Student: How does a small helical binder grip a surface where greasy methionines lie among charged side chains and exposed backbone? That is the problem at this site on an RND transporter from Rhodocyclales.

The target sequence is: MNIRIAFASVLLALASLSQPALAQGMSHDMHAGHAMGQELVPAEVRALDLKARKITLKHGDLKNLGMPGMTMVFTLDKKLVLPADLKAGDKVEVRVEDLGGVLTVTTLKR

The starting minibinder is: SLAKIGVRDNAEFVKLLKKYGDDEDIREAYRIMERLANADEPDSEEGHARQIAIIDKNYPVLMRAWRKIKRKLQ

Folding the sequences together gives this model.
């Protein structure tokens, strides 16, 4: 019998996500050459299994993957450093990538 | 907008699964998600854990369906 330890997730109600729209003026401040497309998506942690390195997220639209908002299980990138005491119920912002056919959280910010 | 997010939690995925339900993998995923959406589980730790376990148990089926839908949308 294999039961994942779903630490008490919490409830309800989510939060405010504020995503600034970008009516950005085009001055010339662009010599930086930054990587584009690191859009973080709001999510709530529904369950966390650090031994298996899996996280269940109720997430908004993952536009980089063409995935609508849903609750789904993702792998945690081996290199990802998590906030201390991350737990079910926490509201986070994430980036999810399709790495070799495995949907993987590569950025998580609380 | 929070009401829209709450309503859209799994609704768009289910809508797409229904739309492309001629495919066997997509149809199976639709049944899984429809059961999940209609389950009358209590708003408790145990009810939430059962819903999460269903998602985890069926992850390969759900992901095959999503990948097929993604291709149809391209």
């Amino acid at each position: 019998m294999n039961i994942r330890i779903a630490f008490a997730s919490v409830l309800l109600a989510l939060a405010s996500l504020s995503q600034p729209a970008l009516a950005q003026g085009m001055s010339h401040d662009m010599h930086a050459g930054h990587a584009m497309g690191q859009e973080l998506v709001p999510a709530e942690v529904r369950a966390l299994d650090l031994k298996a390195r899996k996280i269940t997220l109720k997430h908004g639209d993952l536009k980089n993957l063409g995935m609508p908002g849903m609750t789904m299980v993702f792998t945690l990138d081996k290199k990802l450093v998590l906030p201390a005491d991350l737990k079910a119920g926490d509201k986070v912002e994430v980036r999810v990538e399709d790495l070799g056919g495995v949907l993987t959280v590569t950025t998580l910010k609380r | 907008s929070l009401a829209k997010i709450g309503v859209r939690d799994n609704a768009e995925f289910v809508k797409l699964l229904k739309k492309y339900g001629d495919d066997e993998d997509i149809r199976e995923a639709y049944r899984i998600m429809e059961r999940l959406a209609n389950a009358d589980e209590p708003d408790s730790e145990e009810g939430h854990a059962r819903q999460i376990a269903i998602i985890d148990k069926n992850y390969p089926v759900l992901m095959r369906a999503w990948r097929k839908i993604k291709r149809k949308l391209q």

Tutor: It has to cover the nonpolar patches while giving polar groups partners to replace water. Binder helix 1 lies against target K58, P68, M70 and T71. Helix 3 runs across the target's strands, past T56, M72, V73 and L103, and forms salt bridges to target K54 and D98. All structures and outcomes here come from computational prediction, not from an assay. Each mutant is compared with the parent, the best design so far.

Student: Is the binder worse after E12L+D56L?

Tutor: Yes, it is predicted to bind worse. In the parent, binder E12 rests on target P68, while binder D56 pairs with target K54 and touches V73. Leucine cannot form that salt bridge, a plausible cost, but the mutant has no reliable pose and either substitution could be responsible.

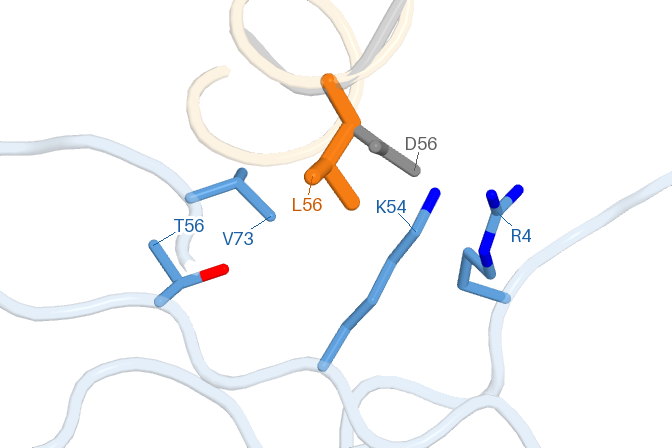
D56L laid onto the parent's pose, with the old side chain gray, the new one orange, and target R4, K54, T56 and V73 blue. These views use one predicted model apiece and draw its polar contacts as dashes; a bond that most other predictions lack is treated as absent in the text.

Student: How would R8K+Y59Q change engagement with the target?

Tutor: Predicted engagement is about the same, so the parent stays. Binder position 8 has no steady contact with either side chain. Binder Y59 lies against target M72 and V73; glutamine keeps the M72 contact and hydrogen-bonds to the V73 backbone, perhaps making up for the lost ring.

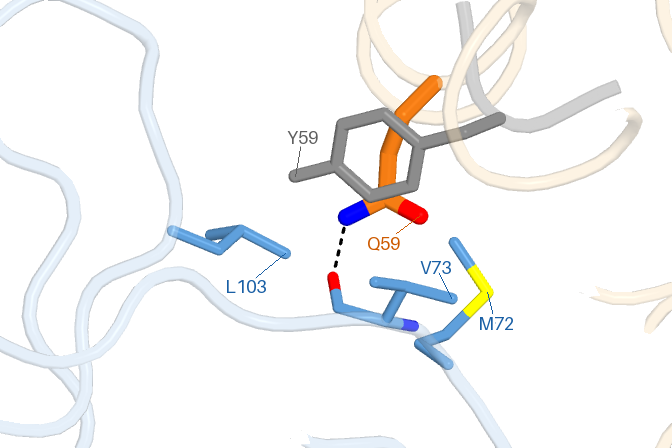
Y59Q beside target M72, V73 and L103.

Student: Should Y59I+K70R be avoided?

Tutor: No, it boosts predicted binding and becomes the parent. Binder I59 keeps target V73 but gives up M72. Near the end of helix 3, K70 only grazes target L65, whereas arginine hydrogen-bonds to its backbone. Binder I5 also gains contact with target T71. Arginine's longer reach may explain the gain, though neither substitution appears alone.

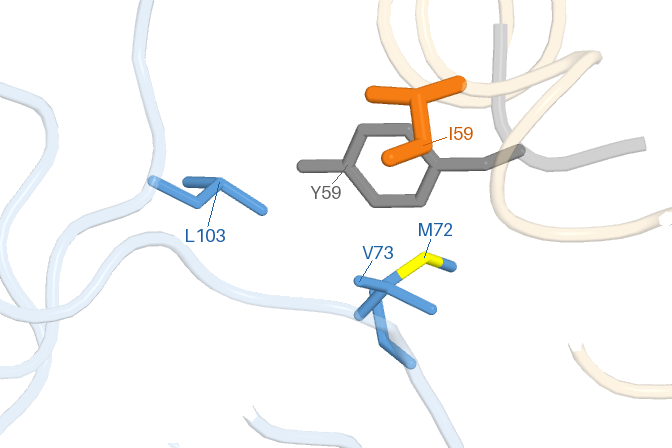
Y59I beside target M72, V73 and L103.

Student: Is D9Y+W66V a help, a hindrance, or neither?

Tutor: A large hindrance, by prediction. In this parent, binder D9 forms a salt bridge with target R46, hydrogen-bonds to T71 and touches K58. Binder W66 covers target L65 and M67. The mutant cannot be placed confidently, but tyrosine removes a charge and valine offers much less nonpolar surface, so both may hurt.

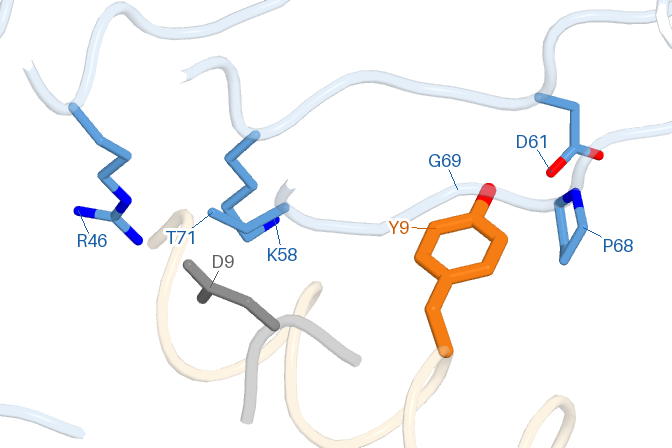
D9Y overlaid on the parent's pose, near target R46, K58, P68 and T71.

Student: Does I69L+R70K make a worse binder than the parent?

Tutor: Yes, a far worse one in the prediction, with no dependable pose. Binder I69 has no steady target contact, while R70 supplies the hydrogen bond to the target's L65 backbone. Losing that bond may matter, but the starting design docks with lysine there, so the contacts don't fully explain the drop.

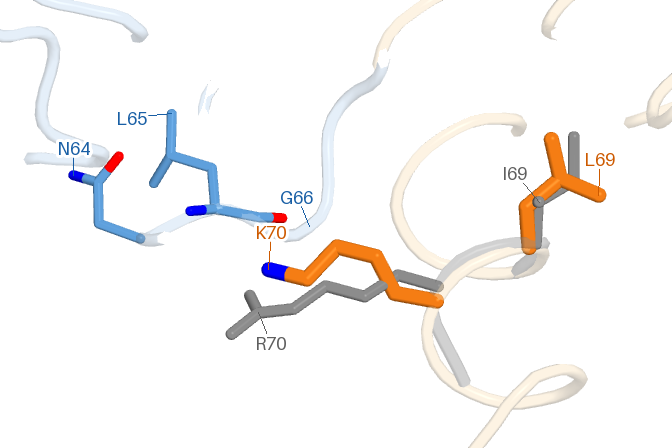
I69L+R70K overlaid on the parent's pose, near target N64, L65 and G66.

Student: What does I5E+L36M do to engagement?

Tutor: It weakens predicted engagement. Binder I5 leans on target T71, whereas L36, in helix 2, has no lasting contact with the target. Putting a charge in place of that nonpolar contact may be costly, although the mutant's placement is too uncertain to tell.

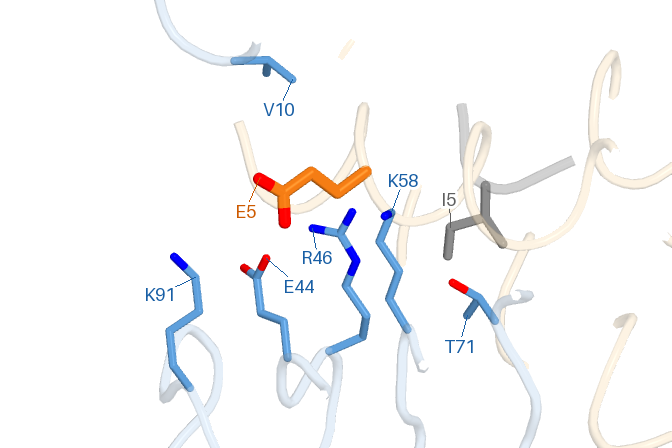
I5E overlaid on the parent's pose, near target E44, R46, K58 and T71.

Student: Should I steer clear of R8Q+I52R?

Tutor: Yes, predicted binding drops sharply, and no clear pose emerges. Binder R8 sits near the like charge of target R46, so glutamine should, if anything, ease repulsion. Binder I52 rests on target T56. A long, positive arginine there might crowd that strand and repel target R46, making it the likelier culprit.

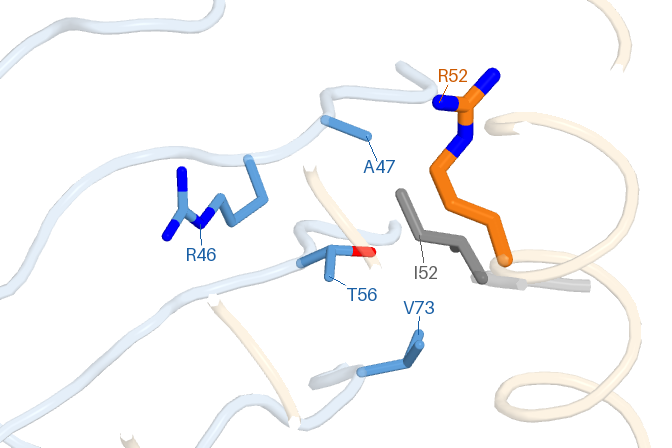
I52R overlaid on the parent's pose, near target R46, A47, T56 and V73.

Student: What is your verdict on N10H+M63E?

Tutor: A severe hindrance to modelled binding. Binder N10 hydrogen-bonds to the backbone of target T71, and binder M63 sits against target L103. Histidine may not match the amide's geometry, and glutamate would bring charge to a greasy patch. Without a trustworthy pose, both remain inferences.

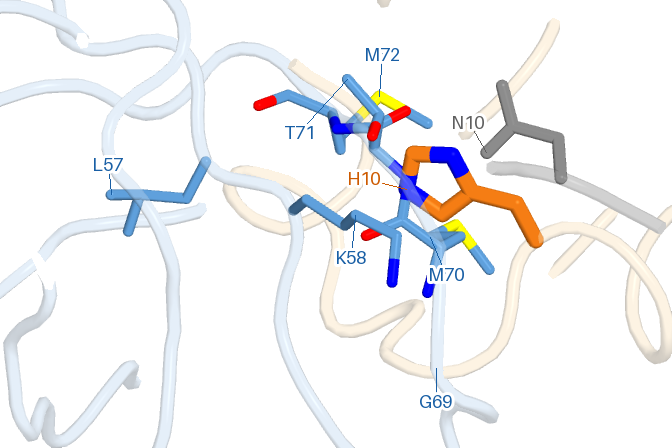
N10H overlaid on the parent's pose, near target G69, M70, T71 and M72.

Student: Is the binder worse with D9E+Q51M?

Tutor: Yes, it is expected to bind far worse, and its pose is unresolved. Binder Q51 has no regular target partner. Glutamate keeps the charge of binder D9 but adds a methylene, so reaching target R46 and T71 together may depend on length. An indirect effect of Q51M remains possible.

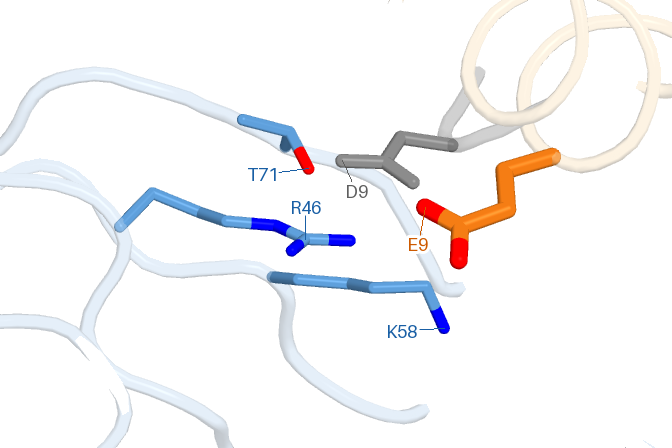
D9E overlaid on the parent's pose, near target R46, K58 and T71.

Student: How does engagement respond to D56F+W66Q?

Tutor: It weakens greatly in the prediction, leaving no convincing pose. Phenylalanine cannot replace the salt bridge from binder D56 to target K54, and glutamine is a small, polar substitute for the tryptophan over target L65 and M67. Each probably mismatches its patch, though their shares cannot be separated.

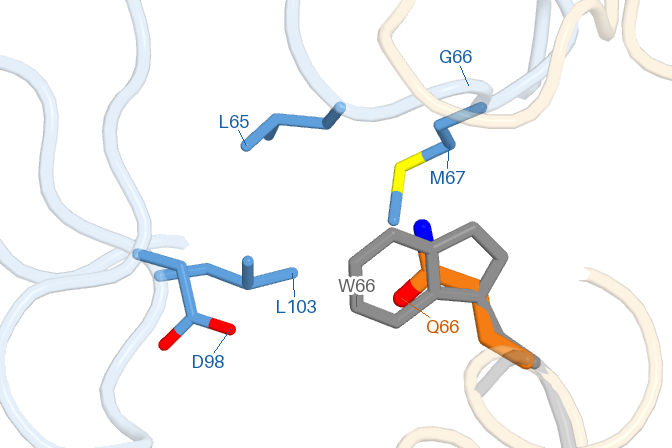
W66Q overlaid on the parent's pose, near target L65, M67 and L103.

Student: Is N10M+D56L something to avoid?

Tutor: Yes, computed binding falls steeply, with no settled pose. Methionine lacks the amide that links binder N10 to the target's T71 backbone, and leucine again removes the partner of target K54. Extra hydrophobicity seems a poor trade for these polar contacts.

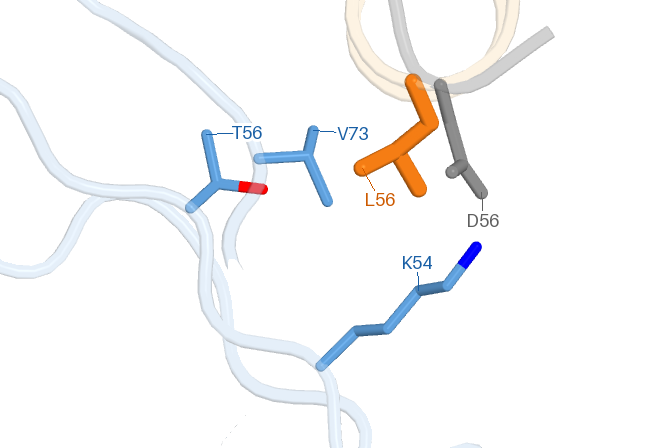
D56L overlaid on the parent's pose, near target K54, T56 and V73.

Student: Does L62E+R67K help, hinder, or do neither?

Tutor: It greatly hinders predicted binding. Binder L62 only brushes target M72, while binder R67 both pairs with target D98 and hydrogen-bonds to the G101 backbone. Lysine keeps the charge but may not span both partners, and glutamate may be unwelcome beside methionine. There is no reliable pose to settle which matters more.

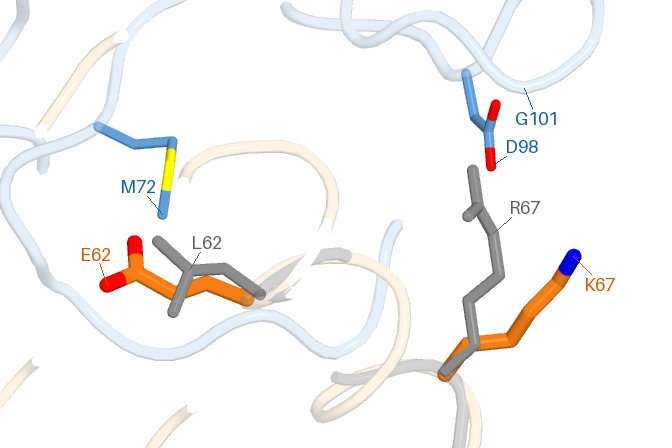
L62E+R67K overlaid on the parent's pose, near target M72, D98 and G101.

Student: Would D9S+M63V bind worse than the parent?

Tutor: Yes, far worse by prediction, and it cannot be positioned with confidence. Serine lacks the charge that binder D9 offers target R46. Valine is shorter than binder M63 and may fall short of target L103. Either loss could account for the result.

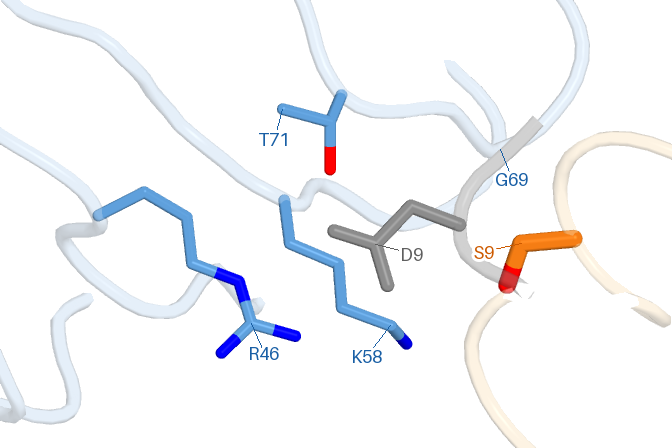
D9S overlaid on the parent's pose, near target R46, K58, G69 and T71.

Student: How would I52S+I55L alter engagement?

Tutor: It greatly strengthens predicted engagement, and this mutant becomes the parent. Binder I52 simply rests on target T56; serine keeps that contact and adds a hydrogen bond. Binder position 55 moves from target M72 and V73 to T71 and M72. Binder H48 now meets target R46, while binder I5 and D9 stop packing against target T71, though D9 keeps its hydrogen bond. A small hydroxyl plausibly suits the threonine, and leucine may fit the strand better, but the gain belongs to the pair.

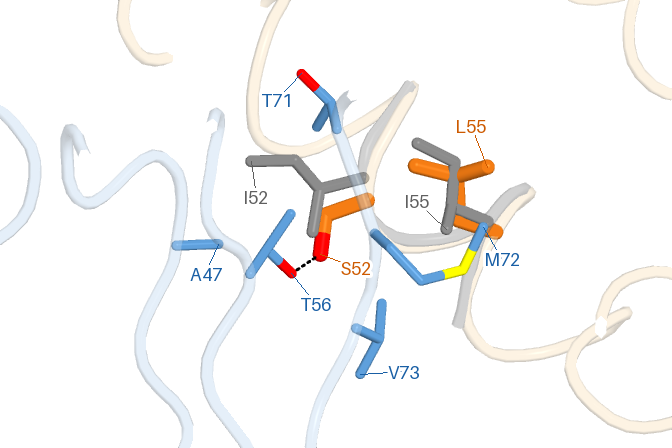
I52S+I55L with the old binder laid onto the new pose, near target T56, T71, M72 and V73.

Student: Should R67K+R70Y be avoided?

Tutor: Yes, modelled binding drops heavily, and the binder adopts a different pose. Binder K67 touches target G66 in place of arginine's bonds to D98 and G101. Binder Y70 lies against target D61, K63, G66 and P68, without the hydrogen bond to the L65 backbone. The new packing apparently cannot replace the arginines' directional bonds.

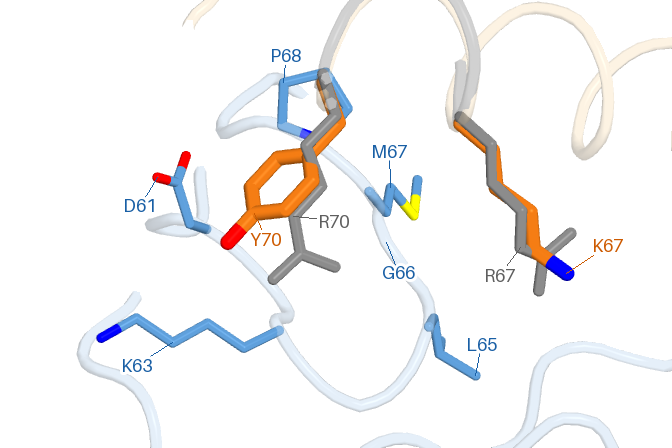
R67K+R70Y with the old binder laid onto the new pose, near target D61, K63, L65, G66 and P68.

Student: How do you judge A11P+S52I: help, hindrance, or neither?

Tutor: A major hindrance in the prediction, with no credible pose. Isoleucine removes the hydrogen bond from binder S52 to target T56. Binder A11 has no steady target contact, but proline could distort helix 1 right beside D9 and N10. Earlier parents dock with I52, so the proline may well contribute.

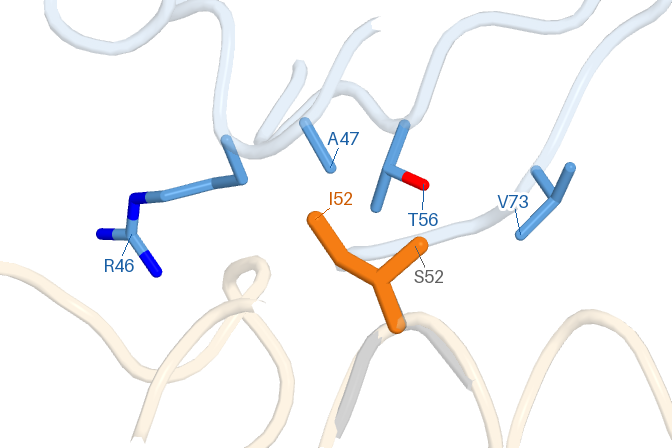
S52I overlaid on the parent's pose, near target R46, A47, T56 and V73.

Student: Is the binder worse after Y30E+L62F?

Tutor: Yes, it is predicted to bind worse. Binder position 30, in helix 2, has no stable target contact before or after, and F62 meets target M72 as leucine does. However, the pose shifts: binder D9 and N10 gain packing against target T71 and M70, respectively, while binder R67 loses its salt bridge to target D98. The larger ring may nudge helix 3, or Y30E may disturb the binder's own fold.

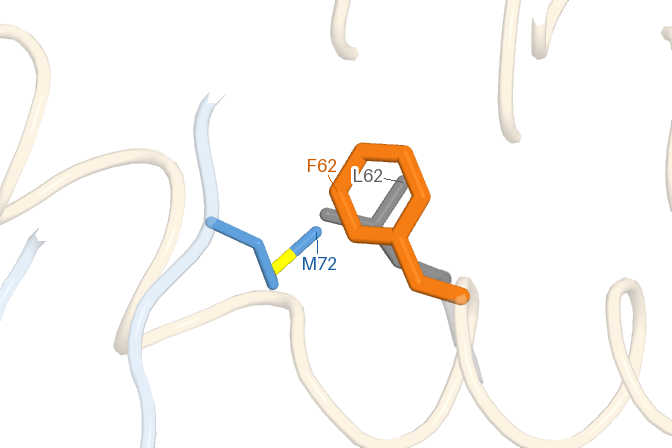
L62F beside target M72.

Student: What happens to engagement with Y30L+L55I?

Tutor: Predicted engagement weakens greatly. Binder position 30 still has no steady target partner, and I55 keeps target T71 and M72 while adding V73. The pose shifts, and binder R8 is no longer close to target R46. These contacts don't explain the loss; isoleucine's branching near the backbone or altered packing within the binder might.

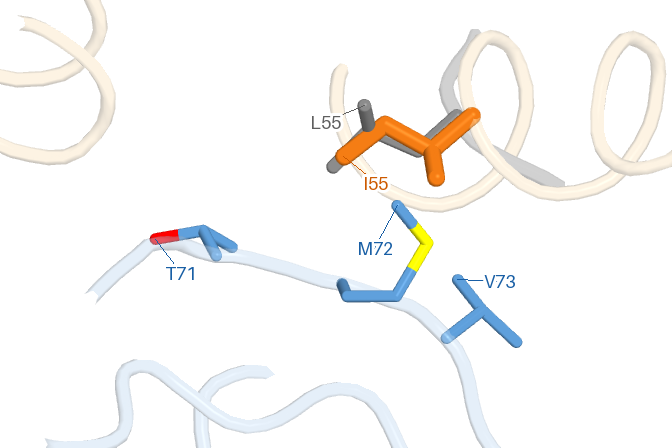
L55I beside target T71, M72 and V73.

Student: Which design ranks highest overall?

Tutor: The one carrying I52S+I55L+Y59I+K70R. It has a confidently modelled interface and is predicted to bind far better than the start.

Its sequence is: SLAKIGVRDNAEFVKLLKKYGDDEDIREAYRIMERLANADEPDSEEGHARQSAILDKNIPVLMRAWRKIRRKLQ

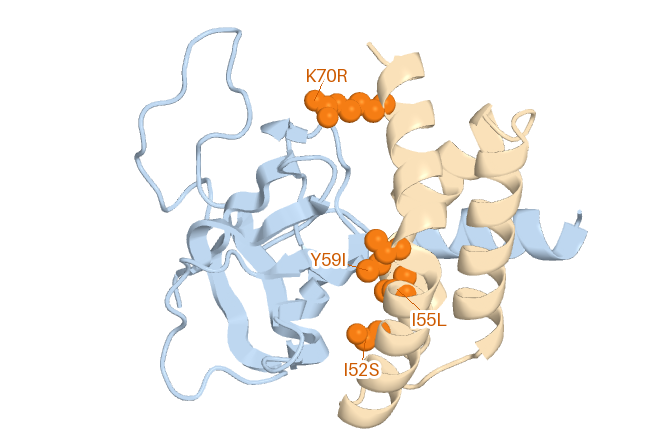
The whole final complex, with the target pale blue, the binder pale orange, and side chains that differ from the start as orange spheres.

Student: So what does this target want from a binder?

Tutor: The predictions favor nonpolar packing framed by well-fitted polar contacts, though paired substitutions make each position's role an inference. On binder helix 3, that means leucine at 55 and 62, methionine at 63 and tryptophan at 66, covering target M72, L103, L65 and M67. Binder position 59 carries isoleucine against target V73 but seems more tolerant.

Around that core, they favor binder aspartates at 9 and 56 for target R46 and K54, asparagine at 10 for the target's T71 backbone, and serine at 52 for target T56. Binder arginines at 67 and 70 serve target D98 and the backbones of G101 and L65.

They disfavor making those polar anchors greasy, putting charge on the nonpolar contacts, placing arginine at binder position 52, or introducing proline into helix 1. Even swaps that preserve charge, such as D9E, R67K and R70K, appear only in mutants predicted to bind far worse, so side-chain length and shape probably matter as well as charge.